A binder for this site has to satisfy two kinds of chemistry at once. The exposed strands of the target offer a greasy, mostly aliphatic surface, yet charged side chains of both signs sit along its edge. Two helices of a small helical protein must cover the first without leaving the second unpaired.

The target is the pyrroloquinoline quinone biosynthesis protein PqqD, from an unclassified member of Candidatus Omnitrophota: MVSLENKFIRNNDIAWRVIDGEALVVSPKDSLIYPLNDVGARIWELLDGKRTVSDIASIICGEFEGDGKAIQDDVMDFIEDLSKAGLVNGAS

The starting binder, 90 residues long: MKEELIELLEKFLESFIVPEYGEEGEELLEELENGDFSKEIFRKLLKFLIKTARKLVELRKNGKDSPEVQKELKLAFELVMVLDEEFDKQ

Backbone model:
């Protein structure tokens, strides 16, 4: 469902805070809290509708250690999970 | 708002679902009860909530969901909502 060429943007209705590189994202829709570790928080910050999934994966590869293909797959899976939870919307 | 934050944290800590963070939680509660509502205490509380919520979500995903896990996640949600309002007022 998520492709490397897609762009996603955080839903305006979602409250969130980044603290010391980690984040809490709160969905009033389902009354749930989504704690994000340092990588997830960074991906979340980059979901501004202007970067493709590929662009985000490249940035994460430059900032964190790990296998580039595995990071790309993890970024795609993570964004799909956010989309299914209603936390982000497709931008393009 | 201050009183609501203290009450919610008290309820959150009543359960021993995440006992490895219980002492940290009690220390934060004591700080709030002593009147410390600084941004530094709010940062510590948010960090505590992040790691505690991560443990609770892990339990849910691993098939160990329970009424207690659901209650704790709901309380964490309420805590974050109150903290978010108070943090912006600082």
């Amino acid at each position: 469902m998520v492709s490397l060429e897609n762009k996603f943007i955080r839903n305006n209705d979602i409250a969130w805070r980044v603290i010391d590189g980690e984040a809490l994202v709160v969905s009033p829709k389902d009354s749930l809290i989504y704690p994000l570790n340092d990588v997830g928080a960074r991906i979340w910050e980059l979901l501004d509708g202007k970067r493709t999934v590929s662009d985000i994966a490249s940035i994460i590869c430059g900032e964190f250690e790990g296998d580039g293909k595995a990071i790309q797959d993890d970024v795609m899976d993570f964004i799909e999970d956010l989309s299914k939870a209603g936390l982000v919307n497709g931008a393009s | 708002m201050k009183e609501e934050l203290i009450e919610l944290l008290e309820k959150f800590l009543e359960s021993f679902i995440v006992p490895e963070y219980g002492e940290e939680g009690e220390e934060l509660l004591e700080e709030l009860e002593n009147g410390d509502f600084s941004k530094e205490i709010f940062r510590k509380l948010l960090k505590f909530l992040i790691k505690t919520a991560r443990k609770l979500v892990e339990l849910r995903k691993n098939g160990k969901d329970s009424p207690e896990v659901q209650k704790e996640l709901k309380l964490a949600f309420e805590l974050v909502m109150v903290l978010d309002e108070e943090f912006d007022k600082q």

In the starting model, binder helix 3 lies over the target's Ile19, Leu24, Ile33 and Pro35, with Lys47 and Arg54 forming salt bridges to the target's Asp20 and Glu22. Helix 4 places Phe77, Val80 and Met81 around the target's Val26, while Asp84 and Asp88 pair with its Arg17. Structures and outcomes alike are computed; no experiment has tested any of them. In each step, the parent is the best design so far.

### Step 1: K47H and D88W

How would you sort K47H plus D88W, one on each binding helix: stronger binder, weaker binder, or no change?

Result: Weaker binder, by prediction; the parent stays. Lys47 had touched the target's Ile19 and paired with Asp20, and Asp88 had paired with Arg17. Neither new side chain is placed confidently. Tryptophan cannot replace the negative charge of Asp88, which may be part of the loss, but the two substitutions are not separated.

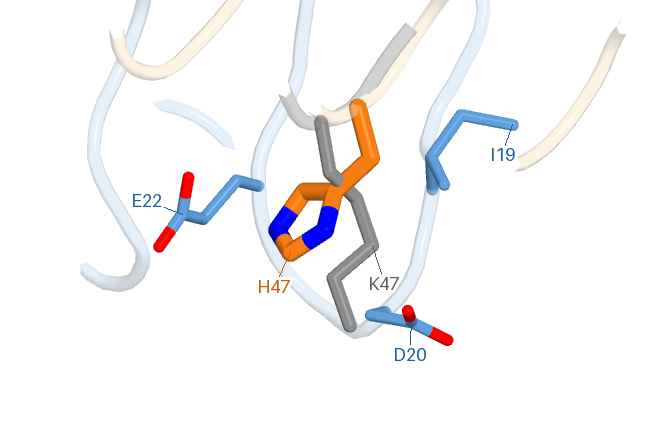
Close-up of K47H, with the target's Ile19, Asp20 and Glu22. Each close-up shows one of several predicted models, with close polar atoms joined by dashes; some don't hold up in repeat predictions, and the text doesn't count them.

### Step 2: A76W, M81F and D88T

Are A76W, M81F and D88T, all on helix 4, bad news for binding?

Result: Yes, predicted binding suffers badly, and the parent stays. Ala76 only grazed the target's Ile33, Met81 lay against Val26, and Asp88 held Arg17. The model gives no reliable placement for the replacements. Two larger aromatic side chains may crowd the helix, though the share of each substitution is unknown.

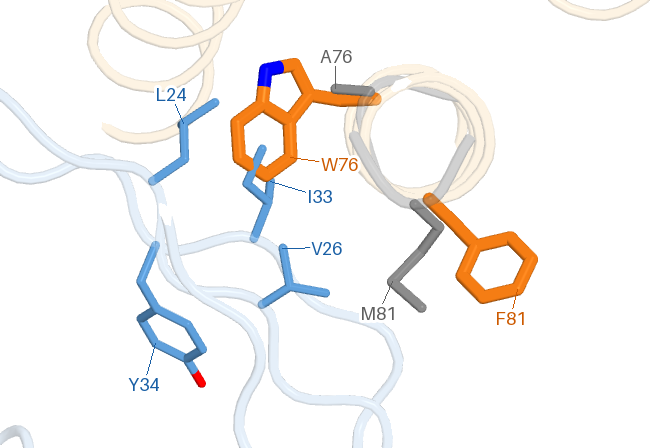
Close-up of A76W and M81F, laid onto the earlier design's pose, with the target's Leu24, Val26, Ile33 and Tyr34.

### Step 3: F77I

Assume F77I is introduced in the middle of helix 4's contact face. Is binding to the target predicted to drop?

Result: No, it is predicted to rise, and F77I joins the parent. Phe77 touched the target's Val26, Pro28, Ser31 and Leu32; Ile77 keeps the first three and exchanges Leu32 for Ile33. Nearby, Met81 gains Ala15 and Pro28, while Val80 gives up Leu24 and Ile33. The smaller aliphatic side chain probably suits this surface better.

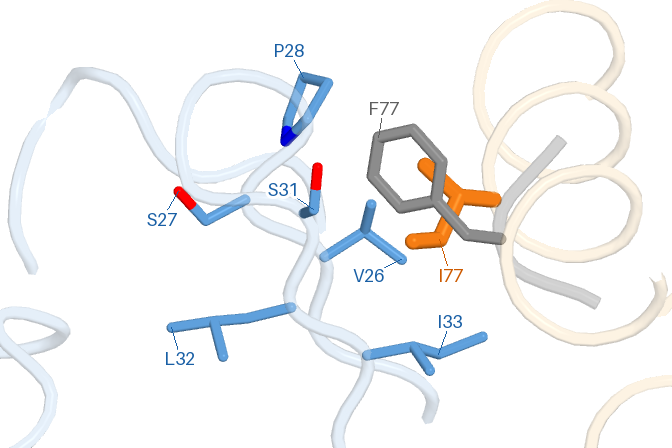
Close-up of F77I, with the target's Val26, Ser27, Pro28, Ser31, Leu32 and Ile33.

### Step 4: K47E, A76K and F87A

Would K47E, A76K and F87A together compromise the hold of the binder on the target?

Result: Yes, the predicted hold is far weaker, and the parent stays. Lys47 had paired with the target's Asp20, Ala76 had skimmed Ile33, and Phe87 had covered Arg17. The new side chains have no dependable positions. Glutamate would bring a negative charge towards Asp20, a likely source of repulsion, but the other two substitutions may matter as much.

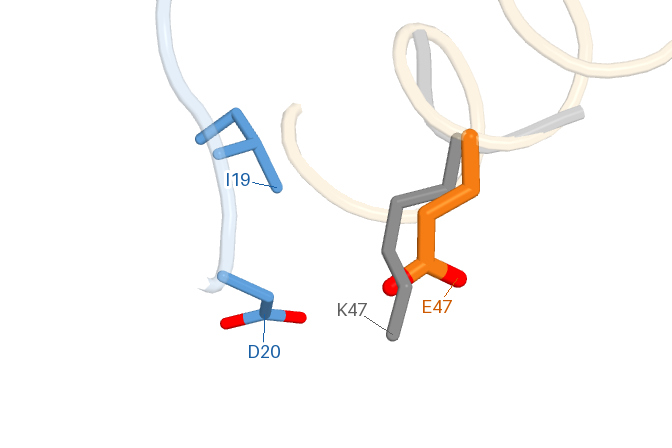
Close-up of K47E, with the target's Ile19 and Asp20.

### Step 5: A53G

Does A53G, on helix 3, give this binder better affinity for the target than the parent has?

Result: No, poorer affinity is predicted, and the parent stays. Ala53 rested on the target's Ile33; Gly53 merely brushes Pro35, and Ile77 loses Ile33 as well. As this substitution stands alone, the loss is its own. Removing even one methyl group probably leaves the greasy contact too thin.

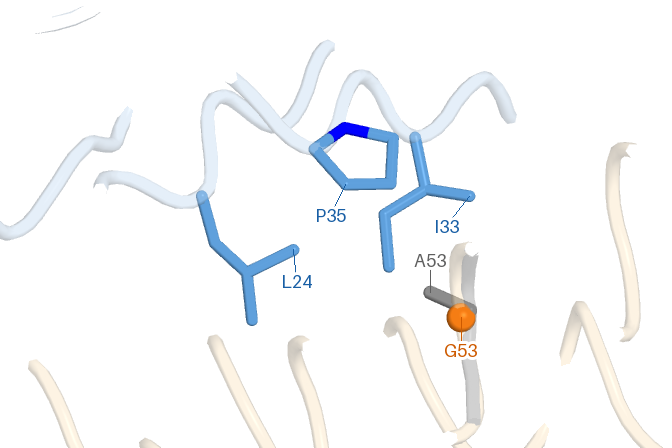
Close-up of A53G, with the target's Leu24, Ile33 and Pro35.

### Step 6: R43P, R54Q and D88S

Is the combined effect of R43P, R54Q and D88S on affinity positive, negative, or null?

Result: Negative, according to the model; the parent stays. Arg43 had touched the target's Ile19 and paired with Asp20, but Pro43 makes no lasting contact. Gln54 stays on Pro35 without the salt bridge to Glu22, and Ser88 just grazes Arg17. Three lost charges plausibly explain the decline, though not which one matters most.

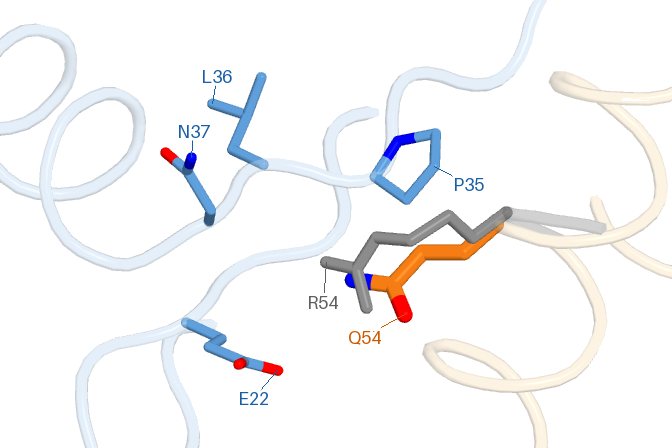
Close-up of R54Q, with the target's Glu22, Pro35, Leu36 and Asn37.

### Step 7: L49R, A76E and F87Y

Into which bin do L49R, A76E and F87Y fall: stronger binder, weaker binder, or no change?

Result: Weaker binder, by a wide predicted margin; the parent stays. Leu49 and Ala76 had made only light contact with the target's Leu24 and Ile33, while Phe87 lay over Arg17. No replacement is modelled with confidence. Putting charges at positions 49 and 76, beside aliphatic target residues, is a plausible cost, but the group cannot be untangled.

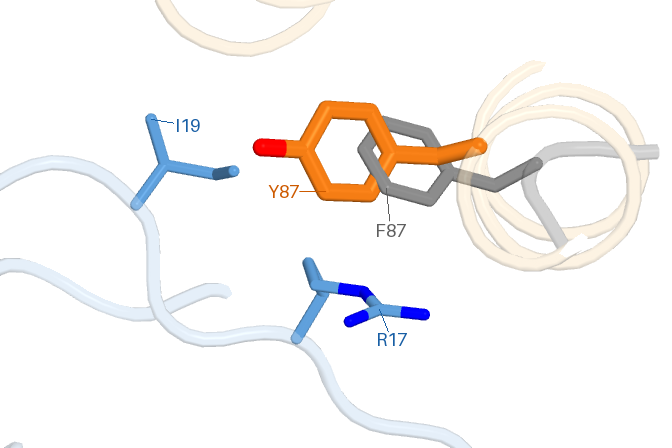
Close-up of F87Y, with the target's Arg17 and Ile19.

### Step 8: L56I, L73K and D84N

Are L56I, L73K and D84N bad news for binding?

Result: No, good news: predicted binding rises, and all three join the parent. Lys73 hydrogen-bonds to the target's Ser31 and touches Ile33, which Leu73 only skimmed. Asn84 gives up a salt bridge with Arg17 but hydrogen-bonds to it instead. Ile56, like Leu56, has no steady contact. The new polar contacts may drive the gain, but no single substitution can claim it.

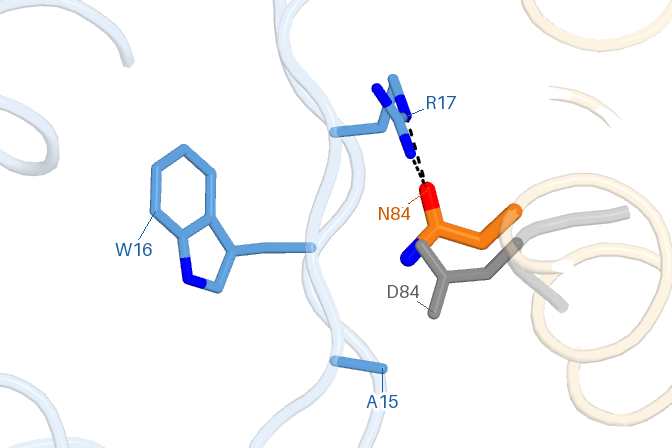
Close-up of D84N, with the target's Ala15, Trp16 and Arg17.

### Step 9: K47R, I77F and F87L

If K47R, I77F and F87L are introduced, is binding predicted to drop?

Result: Yes, predicted to drop sharply; the parent stays. Arg47 keeps the salt bridge to the target's Asp20 but leaves Ile19. Phe77 holds only Val26 and Pro28, losing Ser31, Leu32 and Ile33, and Lys73 lets go of Ser31. Leu87 still touches Arg17. The bulkier Phe77 may fit poorly here, in line with the gain when it was first removed.

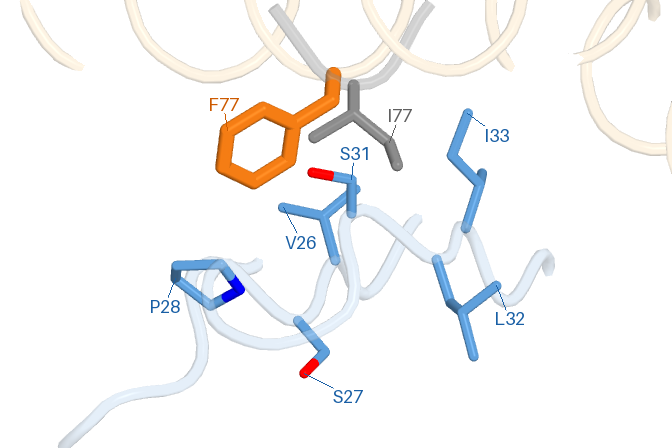
Close-up of I77F, with the target's Val26, Ser27, Pro28, Ser31, Leu32 and Ile33.

### Step 10: R54W

Would R54W, on helix 3, be likely to compromise the binder's hold?

Result: Unlikely; the predicted hold stays about the same, and the parent is unchanged. Arg54 paired with the target's Glu22 and touched Pro35. Trp54 hydrogen-bonds to Glu22 and spreads over Pro35, Leu36 and Asn37. Wider contact probably offsets the lost charge pairing.

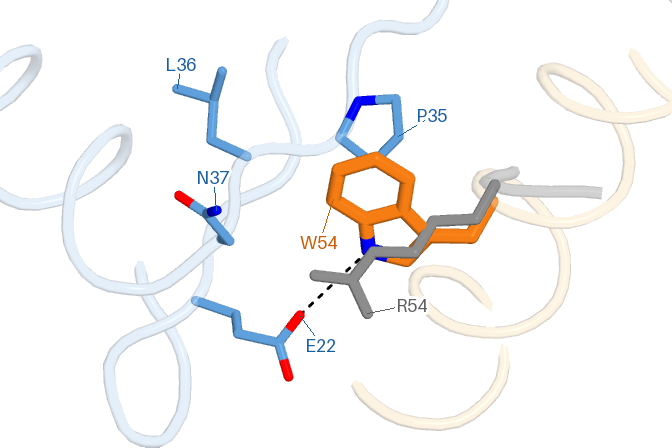
Close-up of R54W, with the target's Glu22, Pro35, Leu36 and Asn37.

### Step 11: R43E and F87W

Does pairing R43E with F87W give better affinity than the parent has?

Result: Yes, better affinity is predicted, and both substitutions join the parent. Glu43 still touches the target's Ile19 but loses the salt bridge to Asp20. Trp87 stays on Arg17, Leu46 gains Leu24, and Asn84 loses its backbone hydrogen bond to Arg17. The larger aromatic ring over Arg17 may outweigh the charge lost at 43, though the two are untested apart.

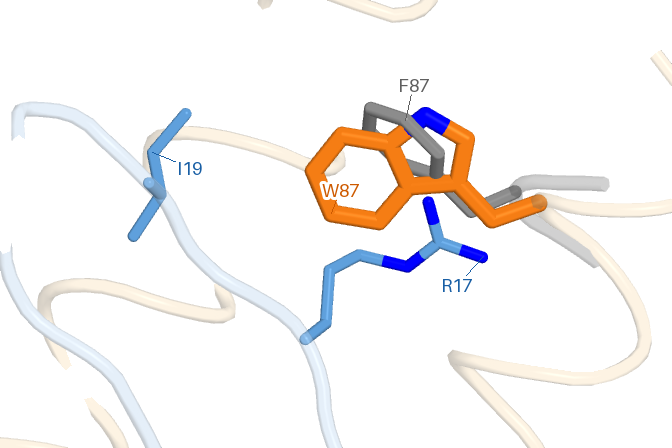
Close-up of F87W, with the target's Arg17 and Ile19.

### Step 12: G22K

Is the effect of G22K, on helix 2, positive, negative, or null?

Result: Null, or close to it, in the prediction; the parent stays. Neither Gly22 nor Lys22 has a steady contact with the target, so a change here has little to act on.

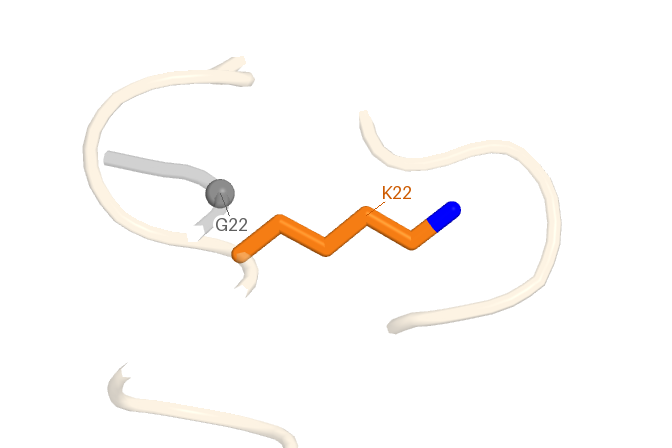
Close-up of G22K, with no target residue near enough to be drawn.

### Step 13: L49G

Stronger binder, weaker binder, or no change: where does L49G, on helix 3, belong?

Result: Weaker binder, and by a large predicted margin; the parent stays. Position 49 grazes the target's Leu24 both before and after. The changes lie elsewhere: Leu46 loses Leu24, Asn84 loses its hydrogen bond to the backbone of Trp16, and Trp87 leaves Arg17, while Phe42 gains it. Glycine probably makes the helix more flexible, which could disturb its neighbors.

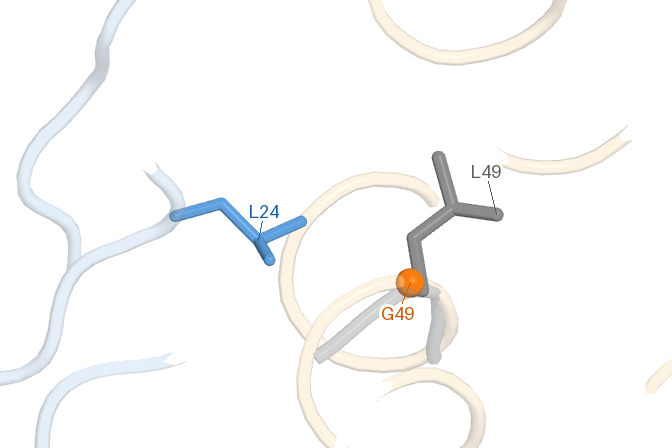
Close-up of L49G, with the target's Leu24.

### Step 14: A53H and M81F

Is the pair A53H and M81F bad news for binding?

Result: Yes, predicted binding falls severely, and the parent stays. Ala53 had lain against the target's Ile33 and Pro35, and Met81 against Ala15, Val26 and Pro28. Neither replacement has a trustworthy pose. Both are bulkier rings, so crowding is a reasonable suspicion, with the blame undivided.

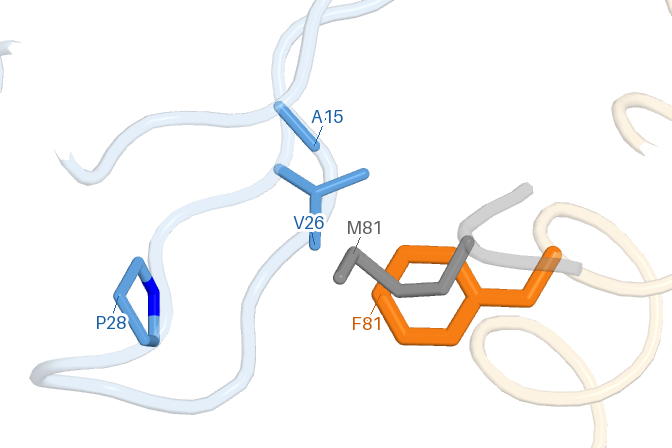
Close-up of M81F, with the target's Ala15, Val26 and Pro28.

### Step 15: A76L and M81V

Assume A76L and M81V are introduced together on helix 4. Is binding predicted to drop?

Result: No, it is predicted to rise, and both join the parent. Leu76 lightly touches the target's Leu24, Val26 and Ile33, where Ala76 reached only Ile33. Val81 keeps its three neighbors, but more loosely. Ile56 and Val57 gain Ile33, while Leu46 loses Leu24 and Ile77 loses Leu32. Added aliphatic bulk at 76 may help, though the pair is not separated.

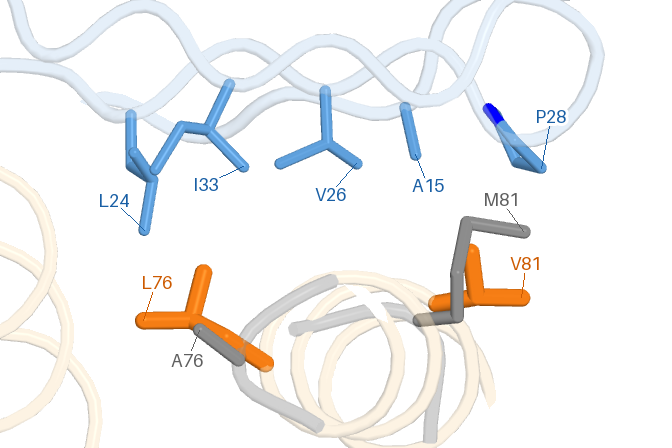
Close-up of M81V and A76L, with the target's Ala15, Leu24, Val26, Pro28 and Ile33.

### Step 16: E31M, L46F and R54W

Would E31M, L46F and R54W compromise the binder's hold on the target?

Result: Unlikely; the hold is predicted to tighten, and all three join the parent. Phe46 keeps the target's Arg17 and Ile19 and adds Leu24. Trp54 trades the salt bridge with Glu22 for contact with Leu36, while keeping Pro35. Met31 touches nothing steadily. Larger aromatic surfaces may explain the gain, but since R54W alone was neutral earlier, the credit stays shared.

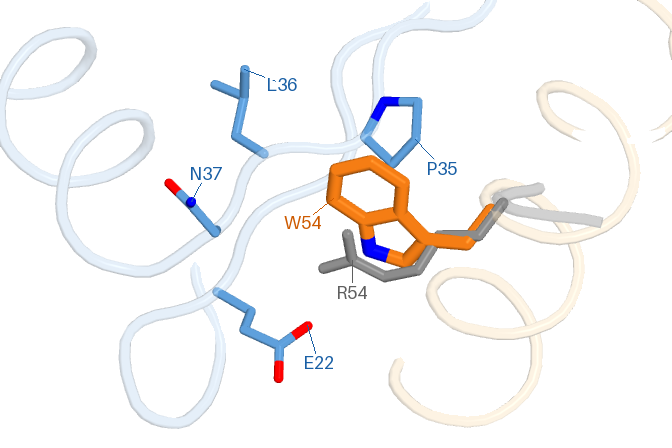
Close-up of R54W, with the target's Glu22, Pro35, Leu36 and Asn37.

### Step 17: E43Q, I50A and V81A

Do E43Q, I50A and V81A give better affinity than the parent has?

Result: No, much poorer affinity is predicted, and the parent stays. Ala50 loses the target's Glu22 and Ala23, touching Leu24 instead; Ala81 loses Pro28; and Lys73 loses Ser31. Gln43 grazes Ile19 just as Glu43 did. Trimming two aliphatic side chains probably thins the interface, though the three substitutions remain entangled.

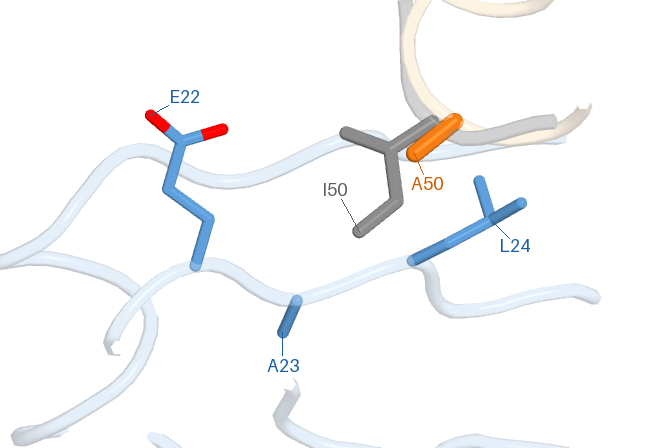
Close-up of I50A, with the target's Glu22, Ala23 and Leu24.

### What does this target want from a binder?

The parent left standing after step 16 is the best design overall, predicted to bind far better than the start: MKEELIELLEKFLESFIVPEYGEEGEELLEMLENGDFSKEIFEKLFKFLIKTAWKIVELRKNGKDSPEVQKEKKLLIELVVVLNEEWDKQ

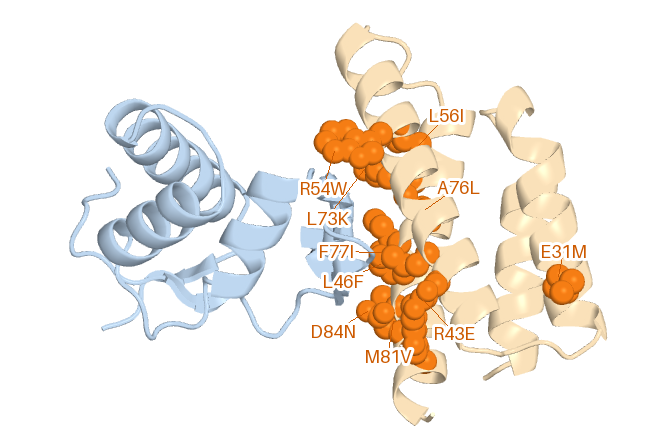
The whole final complex, target pale blue and binder pale orange, with side chains that differ from the start as orange spheres.

The predictions favor a snug aliphatic core. Position 77 gives the clearest lesson: isoleucine beats phenylalanine when tested alone. Ala53 should stay small but not vanish, since glycine alone weakens the design. Leu49 also matters, despite its light contact. Leucine at 76, valine at 81 and isoleucine at 50 fit the same pattern, though the evidence there comes from combined substitutions.

Around that core, broad aromatic side chains are favored at 46, 54 and 87, over the target's Arg17, Ile19, Leu24, Pro35 and Leu36. This too is tentative: Trp54 alone is neutral, and the others were never isolated.

At the polar edge, Lys47 pairs with the target's Asp20 and Asp88 with its Arg17. Every design that changes either one is predicted to be worse, always alongside other substitutions. Lys73 and Asn84 supply hydrogen bonds to Ser31 and to the Arg17 region, and arrived together in an improved design.

What to avoid, on these predictions, is glycine at 49 or 53 and, less certainly, charge at 49 or 76 and an aromatic ring at 81.